Biochemist: The target is a bacterial TusA family sulfurtransferase: MDVKEDHLLDARGLKCPMPSVKTALALEQLESGGIVKVIIDDPVSRNDLPQWVKGNGHHVLGIEEKDDCVEVYVKKGGG

The starting antibody Fv, numbered sequentially along each chain, is: VH: EVQLLESGGDLIQPGGSLRLSCAASGVTISDYLMSWVRQAPGKGLEWVSIILRSGEAFYADSVKGRFTISRDNSKNTLYLQMHSLRAEDTAVYYCARLTLSLSMDVWGKGTTVTVSS VL: DIVMTQSPSFLSASVGDRVTITCRASQGISSDLAWYQQKPGKAPKLLIQAASTLQSGVPSRFSGSGSGTEFTLTISSLQPEDFATYYCQQHYQLPFTFGQGTKVEIK

Folding the sequences together gives this model.
């Protein structure tokens, strides 16, 4: 991704729903349009985190597959 | 001053239902993650349920399918609806507000549920 | 589930003693550990979050340390009001789990 995050959230080792919970807390500390890069390795969270993001009025800008994890770029919605 | 006050605890027979309430003052509970924690007589603390700001809820395996956490934002009140109560559900039930680090910084006084034949 | 094991389960100490309570997690939990104090008939009170962050209004004789799997709560000089049961809690992952508690009795 050519997107630069405002905050990095390393959620490796965490299982659903903790990546979503931690993402929510990180987004609360950003202005609208702020970007969090979330790193996850839980197979369930690979599907659940993007769905949570969209369901809560935020945007998934991209998902990068890595060898051991997935990097999800989340943009805070306007509200 | 933030205060949480539980109510609705009672003596009830196995298989019965109760709804616990947690009235909040000095805080808007929809701004926070909220949780129920219980403590059986003479025992330690057991996490029961959490509700996210989105309204999404999660439960301990011991209560899943029987208990429902919810809130009414217009009344600033958290609820725990309990069905199919068992003797092992006997406890003092606390509501608690979570910090950003997910610890519990404000607790209510507790309400006692006794499930007895 | 992450199992939290406290040691000791009971201790008896004199006013002024340094008291140390240990909490061990069954897997790494980073620094996501809280300590609570509970007096008989009362709700738990948060003392420390994030392993070492002292809550506002908690006396400075309380401190916490540790990361990963092993954590300690220290009371540098035990006071009569510190008679209580102490619980650790991991806030790393659901379900949140508590240690079995450590009851501190004042001689």
């Amino acid at each position: 991704m050519d997107v630069k995050e405002d905050h990095l959230l390393d959620a490796r080792g965490l299982k659903c729903p903790m990546p979503s919970v931690k993402t929510a807390l990180a987004l609360e500390q950003l202005e609208s349009g702020g970007i969090v890069k979330v790193i996850i390795d839980d197979p369930v969270s690979r599907n659940d985190l993007p769905q949570w993001v969209k369901g809560n009025g935020h945007h998934v800008l991209g998902i990068e597959e890595k060898d051991d994890c997935v990097e999800v770029y989340v943009k805070k919605g306007g509200g | 001053e933030v205060q949480l006050l539980e109510s609705g605890g009672d003596l009830i027979q196995p298989g019965g239902s109760l709804r616990l309430s947690c009235a909040a003052s000095g805080v808007t509970i929809s701004d926070y993650l909220m949780s129920w924690v219980r403590q059986a007589p003479g025992k330690g603390l057991e996490w029961v349920s959490i509700i996210l700001r989105s309204g999404e809820a999660f439960y301990a395996d011991s209560v899943k399918g029987r208990f429902t956490i919810s809130r009414d934002n217009s009344k600033n009140t958290l609820y725990l609806q309990m069905h199919s109560l068992r003797a092992e559900d006997t406890a003092v039930y606390y509501c608690a507000r979570l910090t950003l680090s997910l610890s519990m910084d404000v607790w209510g006084k507790g309400t006692t549920v006794t499930v007895s034949s | 589930d992450i199992v939290m094991t406290q040691s000791p389960s009971f201790l008896s100490a004199s006013v002024g003693d340094r008291v140390t309570i240990t909490c061990r997690a069954s897997q790494g939990i980073s620094s996501d550990l809280a300590w609570y104090q509970q007096k008989p008939g009362k709700a738990p009170k948060l003392l420390i979050q994030a392993a070492s962050t002292l809550q506002s209004g908690v006396p400075s004789r309380f401190s916490g340390s540790g990361s990963g799997t092993e954590f300690t709560l220290t009371i540098s000089s035990l006071q009569p009001e510190d008679f209580a049961t102490y619980y650790c809690q991991q806030h790393y992952q659901l379900p949140f789990t508590f240690g079995q508690g450590t009851k501190v009795e004042i001689k």

Structural biologist: All structures and binding effects here are model predictions, so experiments might show otherwise.

Biochemist: Would you expect light Gln93Asp, in CDR-L3, to help engage the target?

Structural biologist: No, it should hinder engagement greatly. Gln93 hydrogen-bonds to target Lys15's backbone and rests against Lys15 and Met18. The variant finds no reliable pose, perhaps because aspartate is shorter and lacks glutamine's hydrogen-bond donor. The starting design remains the current lead.

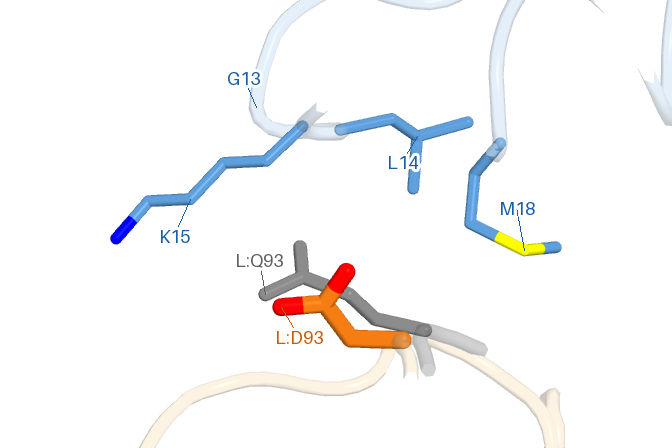
Light Gln93Asp overlaid on the earlier pose, with the old side chain gray, the new orange, and target residues including Lys15 and Met18 blue. Each close-up shows one of several predicted models, with close polar atoms joined by dashes; the text follows the consensus of the predictions, so the two can differ.

Biochemist: With light Asp32Glu and Tyr92Arg, is binding tightened or loosened?

Structural biologist: Tightened, the predictions suggest. Glu32, in CDR-L1, preserves the salt bridge to target Lys22. Arg92 keeps tyrosine's contact with target Leu14 and adds a hydrogen bond to Arg12's backbone, plausibly through its long reach and donor-rich tip. Neither edit is isolated, but both enter the current lead.

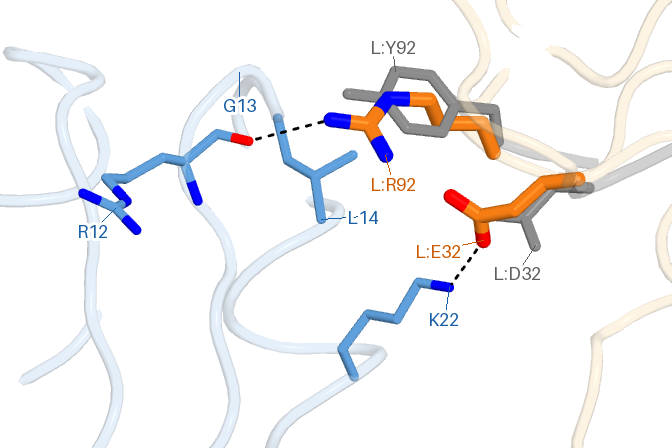
Light Tyr92Arg and Asp32Glu with target Arg12, Leu14 and Lys22.

Biochemist: Might heavy Glu56Asp with light Arg92Ala bind more poorly?

Structural biologist: Yes, much poorer binding is expected, with no dependable pose. Glu56, in CDR-H2, hydrogen-bonds to target Trp52, and alanine cannot reproduce Arg92's side-chain bonding. Either edit could be responsible.

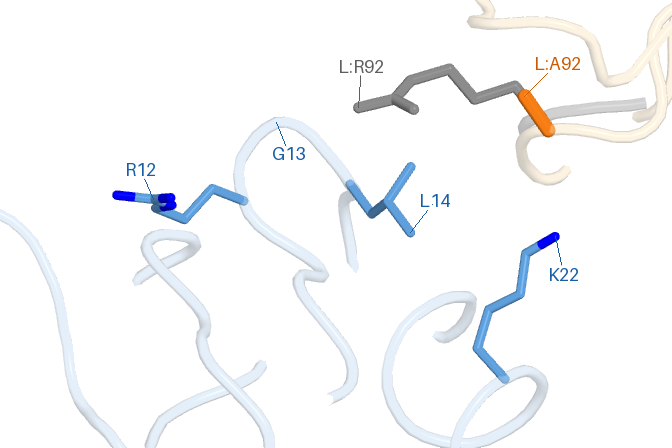
Light Arg92Ala with target Arg12, Gly13, Leu14 and Lys22.

Biochemist: Should heavy Leu100Val and Leu102Asp, in CDR-H3, help engagement?

Structural biologist: No, they should hinder it severely, and no convincing pose emerges. Leu100 only grazes target Leu25 and Gln29, whereas Leu102 packs against Leu25. A charge beside that hydrophobic helix residue is the likelier culprit.

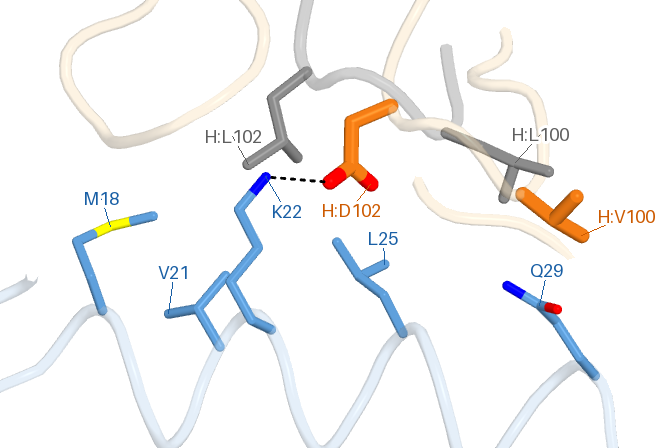
Heavy Leu102Asp and Leu100Val with target Val21, Leu25 and Gln29.

Biochemist: Do heavy Leu100Ser and light Arg92Val tighten or loosen binding?

Structural biologist: Loosen it, going by the model. Ser100 stays marginal, while Val92 loses the bond to target Arg12 and merely brushes Leu14 and Met18. Heavy Glu56's bond to target Trp52 also disappears. Valine may be too short for this target loop.

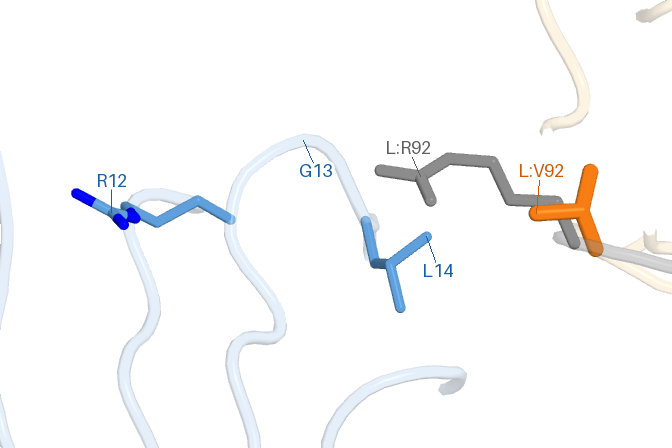
Light Arg92Val with target Arg12, Gly13 and Leu14.

Biochemist: Might heavy Leu33Gly with light Glu32Pro bind more poorly?

Structural biologist: Yes, far more poorly, by prediction, with no settled pose. Glycine removes the CDR-H1 side chain touching target Leu25, and proline cannot form the salt bridge to Lys22. Both could also disturb their loops.

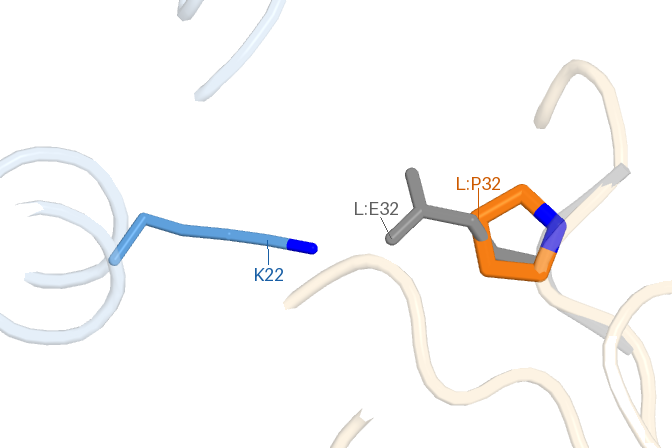
Light Glu32Pro overlaid on the earlier pose, with target Lys22.

Biochemist: Would you expect heavy Leu100Phe and light Leu94Tyr to help?

Structural biologist: No, they should hinder engagement. Phe100 now packs against target Gln29, and Tyr94, in CDR-L3, extends from Met18 to Pro17 and Val21, though light Gln93 loses its packing against Lys15. The contacts don't readily explain the decline.

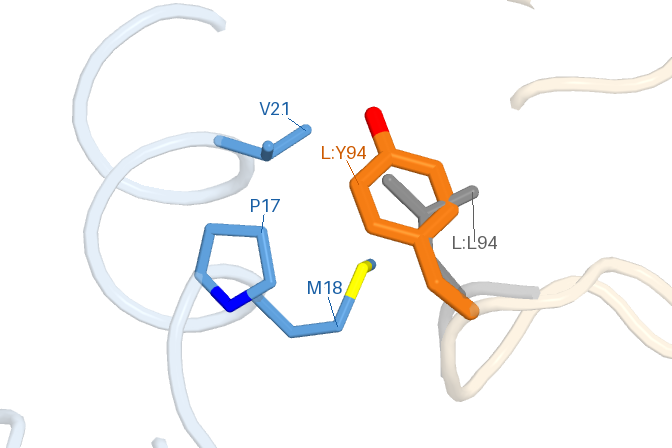
Light Leu94Tyr with target Pro17, Met18 and Val21.

Biochemist: With heavy Arg53Asn and light Leu94Tyr, is binding tightened or loosened?

Structural biologist: Loosened, as modelled. Asn53, in CDR-H2, replaces a salt bridge to target Glu28 with a hydrogen bond, and Tyr94 again adds Pro17. Lost charge pairing may matter, but tyrosine now features in two setbacks, so it is suspect too.

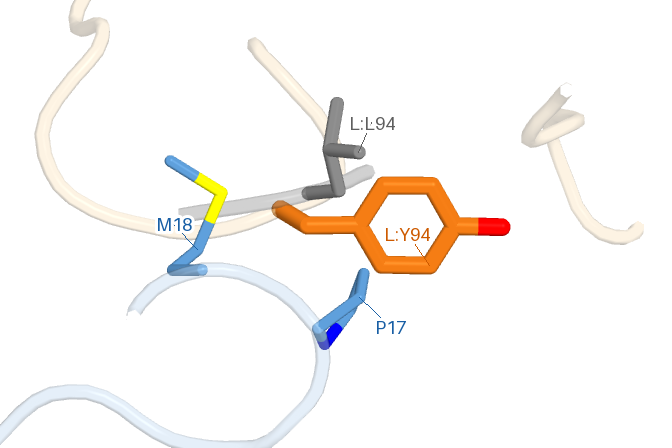
Light Leu94Tyr with target Pro17 and Met18.

Biochemist: Might heavy Glu56Leu with light Arg92Met bind more poorly?

Structural biologist: Yes, a large loss is expected, with no trustworthy pose. These nonpolar side chains cannot make the hydrogen bonds to target Trp52 and Arg12, which may anchor opposite edges of the site.

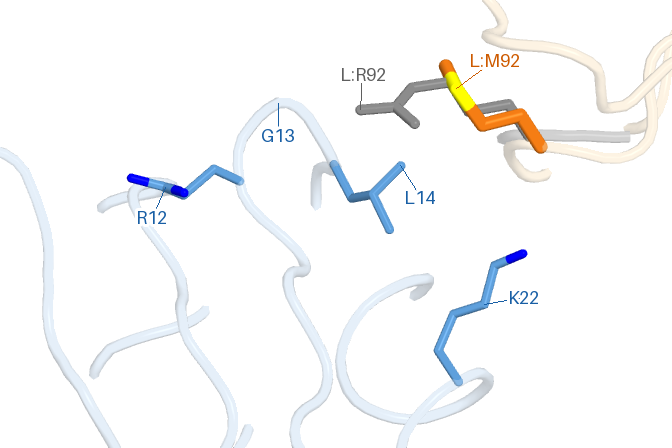
Light Arg92Met with target Arg12, Gly13, Leu14 and Lys22.

Biochemist: Should heavy Phe58Tyr and Leu100Arg help engagement?

Structural biologist: Yes, they should, and both join the current lead. Tyr58, in CDR-H2, stays against target Pro17 but loses Val21. Arg100 packs against Gln29, which leucine only skimmed. Positive charge may suit the neighbouring Glu28, though this model shows no salt bridge from Arg100.

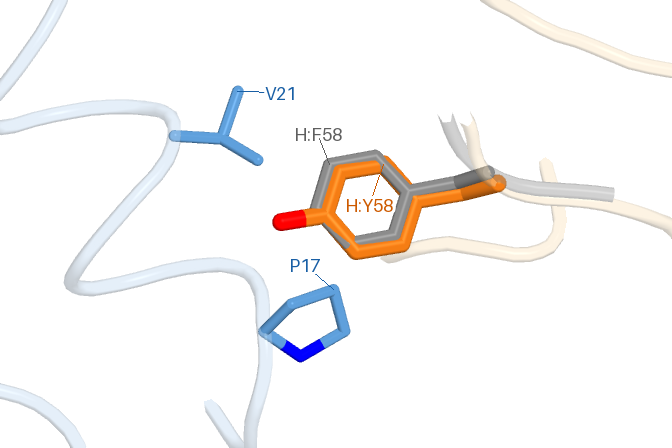
Heavy Phe58Tyr with target Pro17 and Val21.

Biochemist: Do light His91Ser and Leu94Met tighten or loosen binding?

Structural biologist: The prediction is tighter binding, so the current lead takes both. Position 91, in CDR-L3, trades a faint touch on target Lys22 for one on Met18, and Met94 keeps leucine's Pro17 and Met18 contacts. Light Gln93 loses its Lys15 bond, but heavy Arg100 gains a salt bridge to target Glu28 and a bond to Leu25's backbone. The benefit may therefore be indirect.

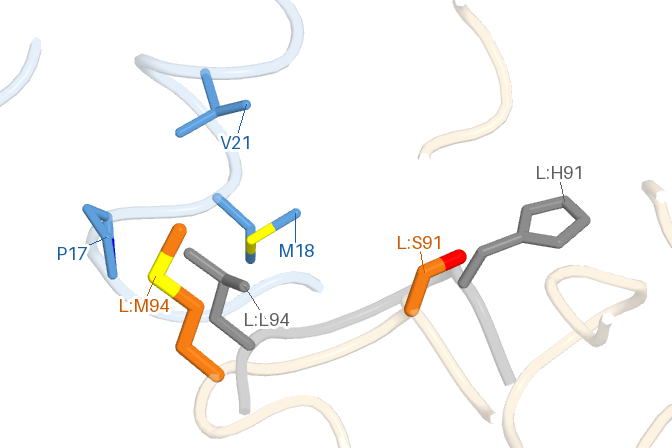
Light Leu94Met and His91Ser with target Pro17, Met18 and Val21.

Biochemist: Might heavy Glu56Asp alone bind more poorly?

Structural biologist: No, it should bind better, and it becomes the current lead. The shorter acid keeps the hydrogen bond to target Trp52 and adds one to Asn56, while light Gln93 gains bonds to the target's Gly13 and Lys15 backbone. This points to light Arg92Ala as the trouble in the earlier pairing, although the background differs.

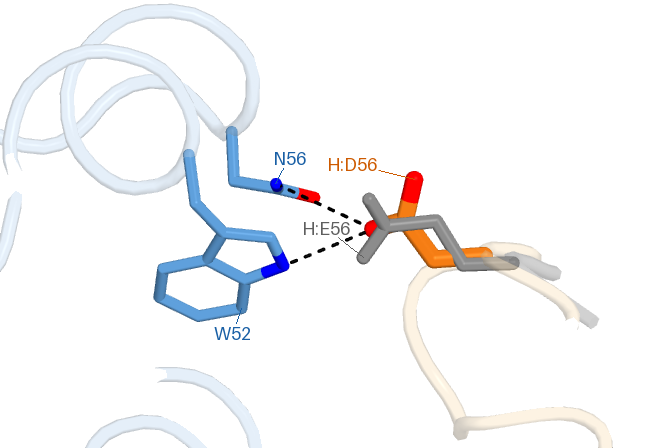
Heavy Glu56Asp with target Trp52 and Asn56.

Biochemist: Would you expect heavy Tyr58Thr and light Phe96Ile to help?

Structural biologist: No, they should hinder engagement badly. Thr58 still meets target Pro17, but Ile96, in CDR-L3, loses phenylalanine's contact with Met18. Heavy Asp56 and Arg100 each lose a hydrogen bond too. The rings may help seat the whole interface.

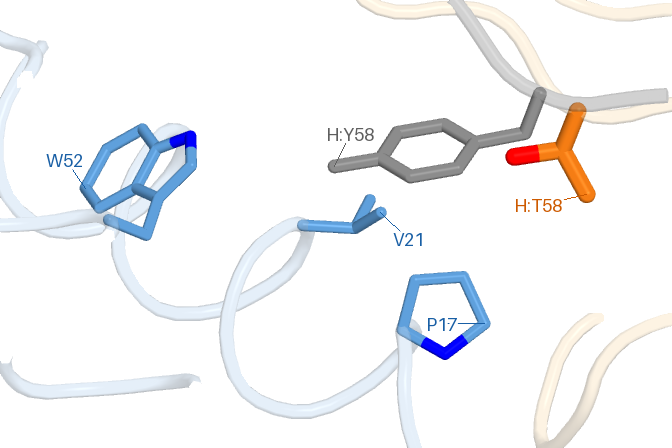
Heavy Tyr58Thr with target Pro17, Val21 and Trp52.

Biochemist: With light Arg92Leu and Phe96Val, is binding tightened or loosened?

Structural biologist: Greatly loosened, the model suggests. Leu92 keeps target Leu14 but loses the Arg12 bond, Val96 no longer holds Met18, and heavy Arg100's salt bridge breaks. Smaller aliphatic residues seem to fall short at 96, though neither is tried alone.

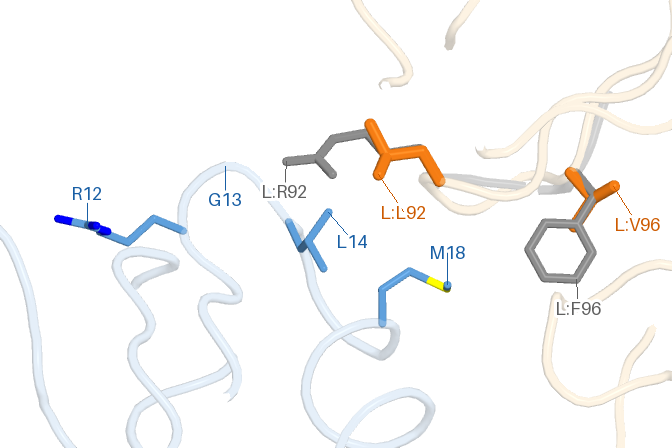
Light Arg92Leu and Phe96Val with target Arg12, Leu14 and Met18.

Biochemist: Might heavy Arg100Tyr with light Arg92Met bind more poorly?

Structural biologist: Yes, much poorer binding is expected. Tyr100 still lies against target Leu25 and Gln29 but loses arginine's hydrogen bonds and salt bridge. Met92 touches Gly13 and Leu14 without bonding to Arg12, and light Gln93's backbone bonds vanish. Packing apparently cannot replace these polar links.

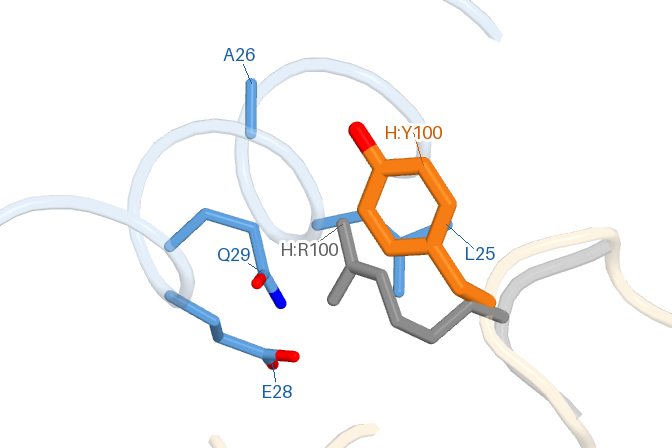
Heavy Arg100Tyr with target Leu25, Glu28 and Gln29.

Biochemist: Which design is best overall?

Structural biologist: The current lead, carrying heavy Glu56Asp, Phe58Tyr and Leu100Arg, and light Asp32Glu, His91Ser, Tyr92Arg and Leu94Met. It has a confidently modelled interface and is predicted to bind far better than the start: VH: EVQLLESGGDLIQPGGSLRLSCAASGVTISDYLMSWVRQAPGKGLEWVSIILRSGDAYYADSVKGRFTISRDNSKNTLYLQMHSLRAEDTAVYYCARLTRSLSMDVWGKGTTVTVSS VL: DIVMTQSPSFLSASVGDRVTITCRASQGISSELAWYQQKPGKAPKLLIQAASTLQSGVPSRFSGSGSGTEFTLTISSLQPEDFATYYCQQSRQMPFTFGQGTKVEIK

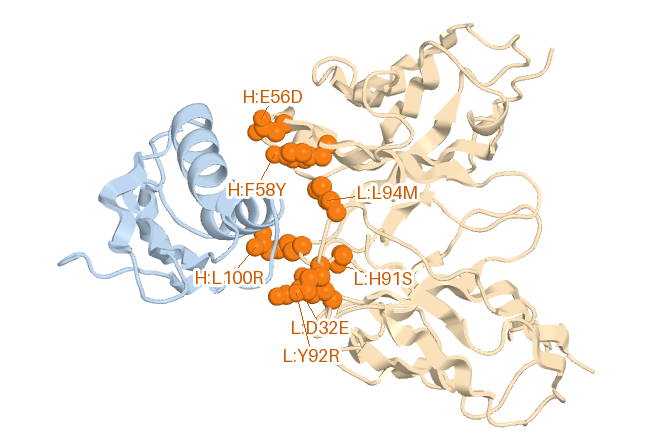
The final complex, with the target pale blue, the binder pale orange and changed side chains as orange spheres.

Biochemist: What does this target want from a binder?

Structural biologist: The predictions favor a hydrophobic centre ringed by specific polar partners. Heavy Leu33, Leu52 and Leu102 cover target Val21 and Leu25, while heavy Tyr58 and light Met94 and Phe96 cover Pro17 and Met18.

Around them, the favored partners are arginines at heavy 53 and 100 for target Glu28, an acid at light 32 for Lys22, and aspartate at heavy 56 for Trp52 and Asn56. Long hydrogen-bond donors, light Arg92 and Gln93, suit the backbone of the target loop from Arg12 to Lys15.

The predictions argue against aspartate at light 93. More tentatively, since those edits come in pairs, they disfavor charge at heavy 102, tyrosine at light 94, shrinking the central side chains, and replacing the polar partners with nonpolar ones.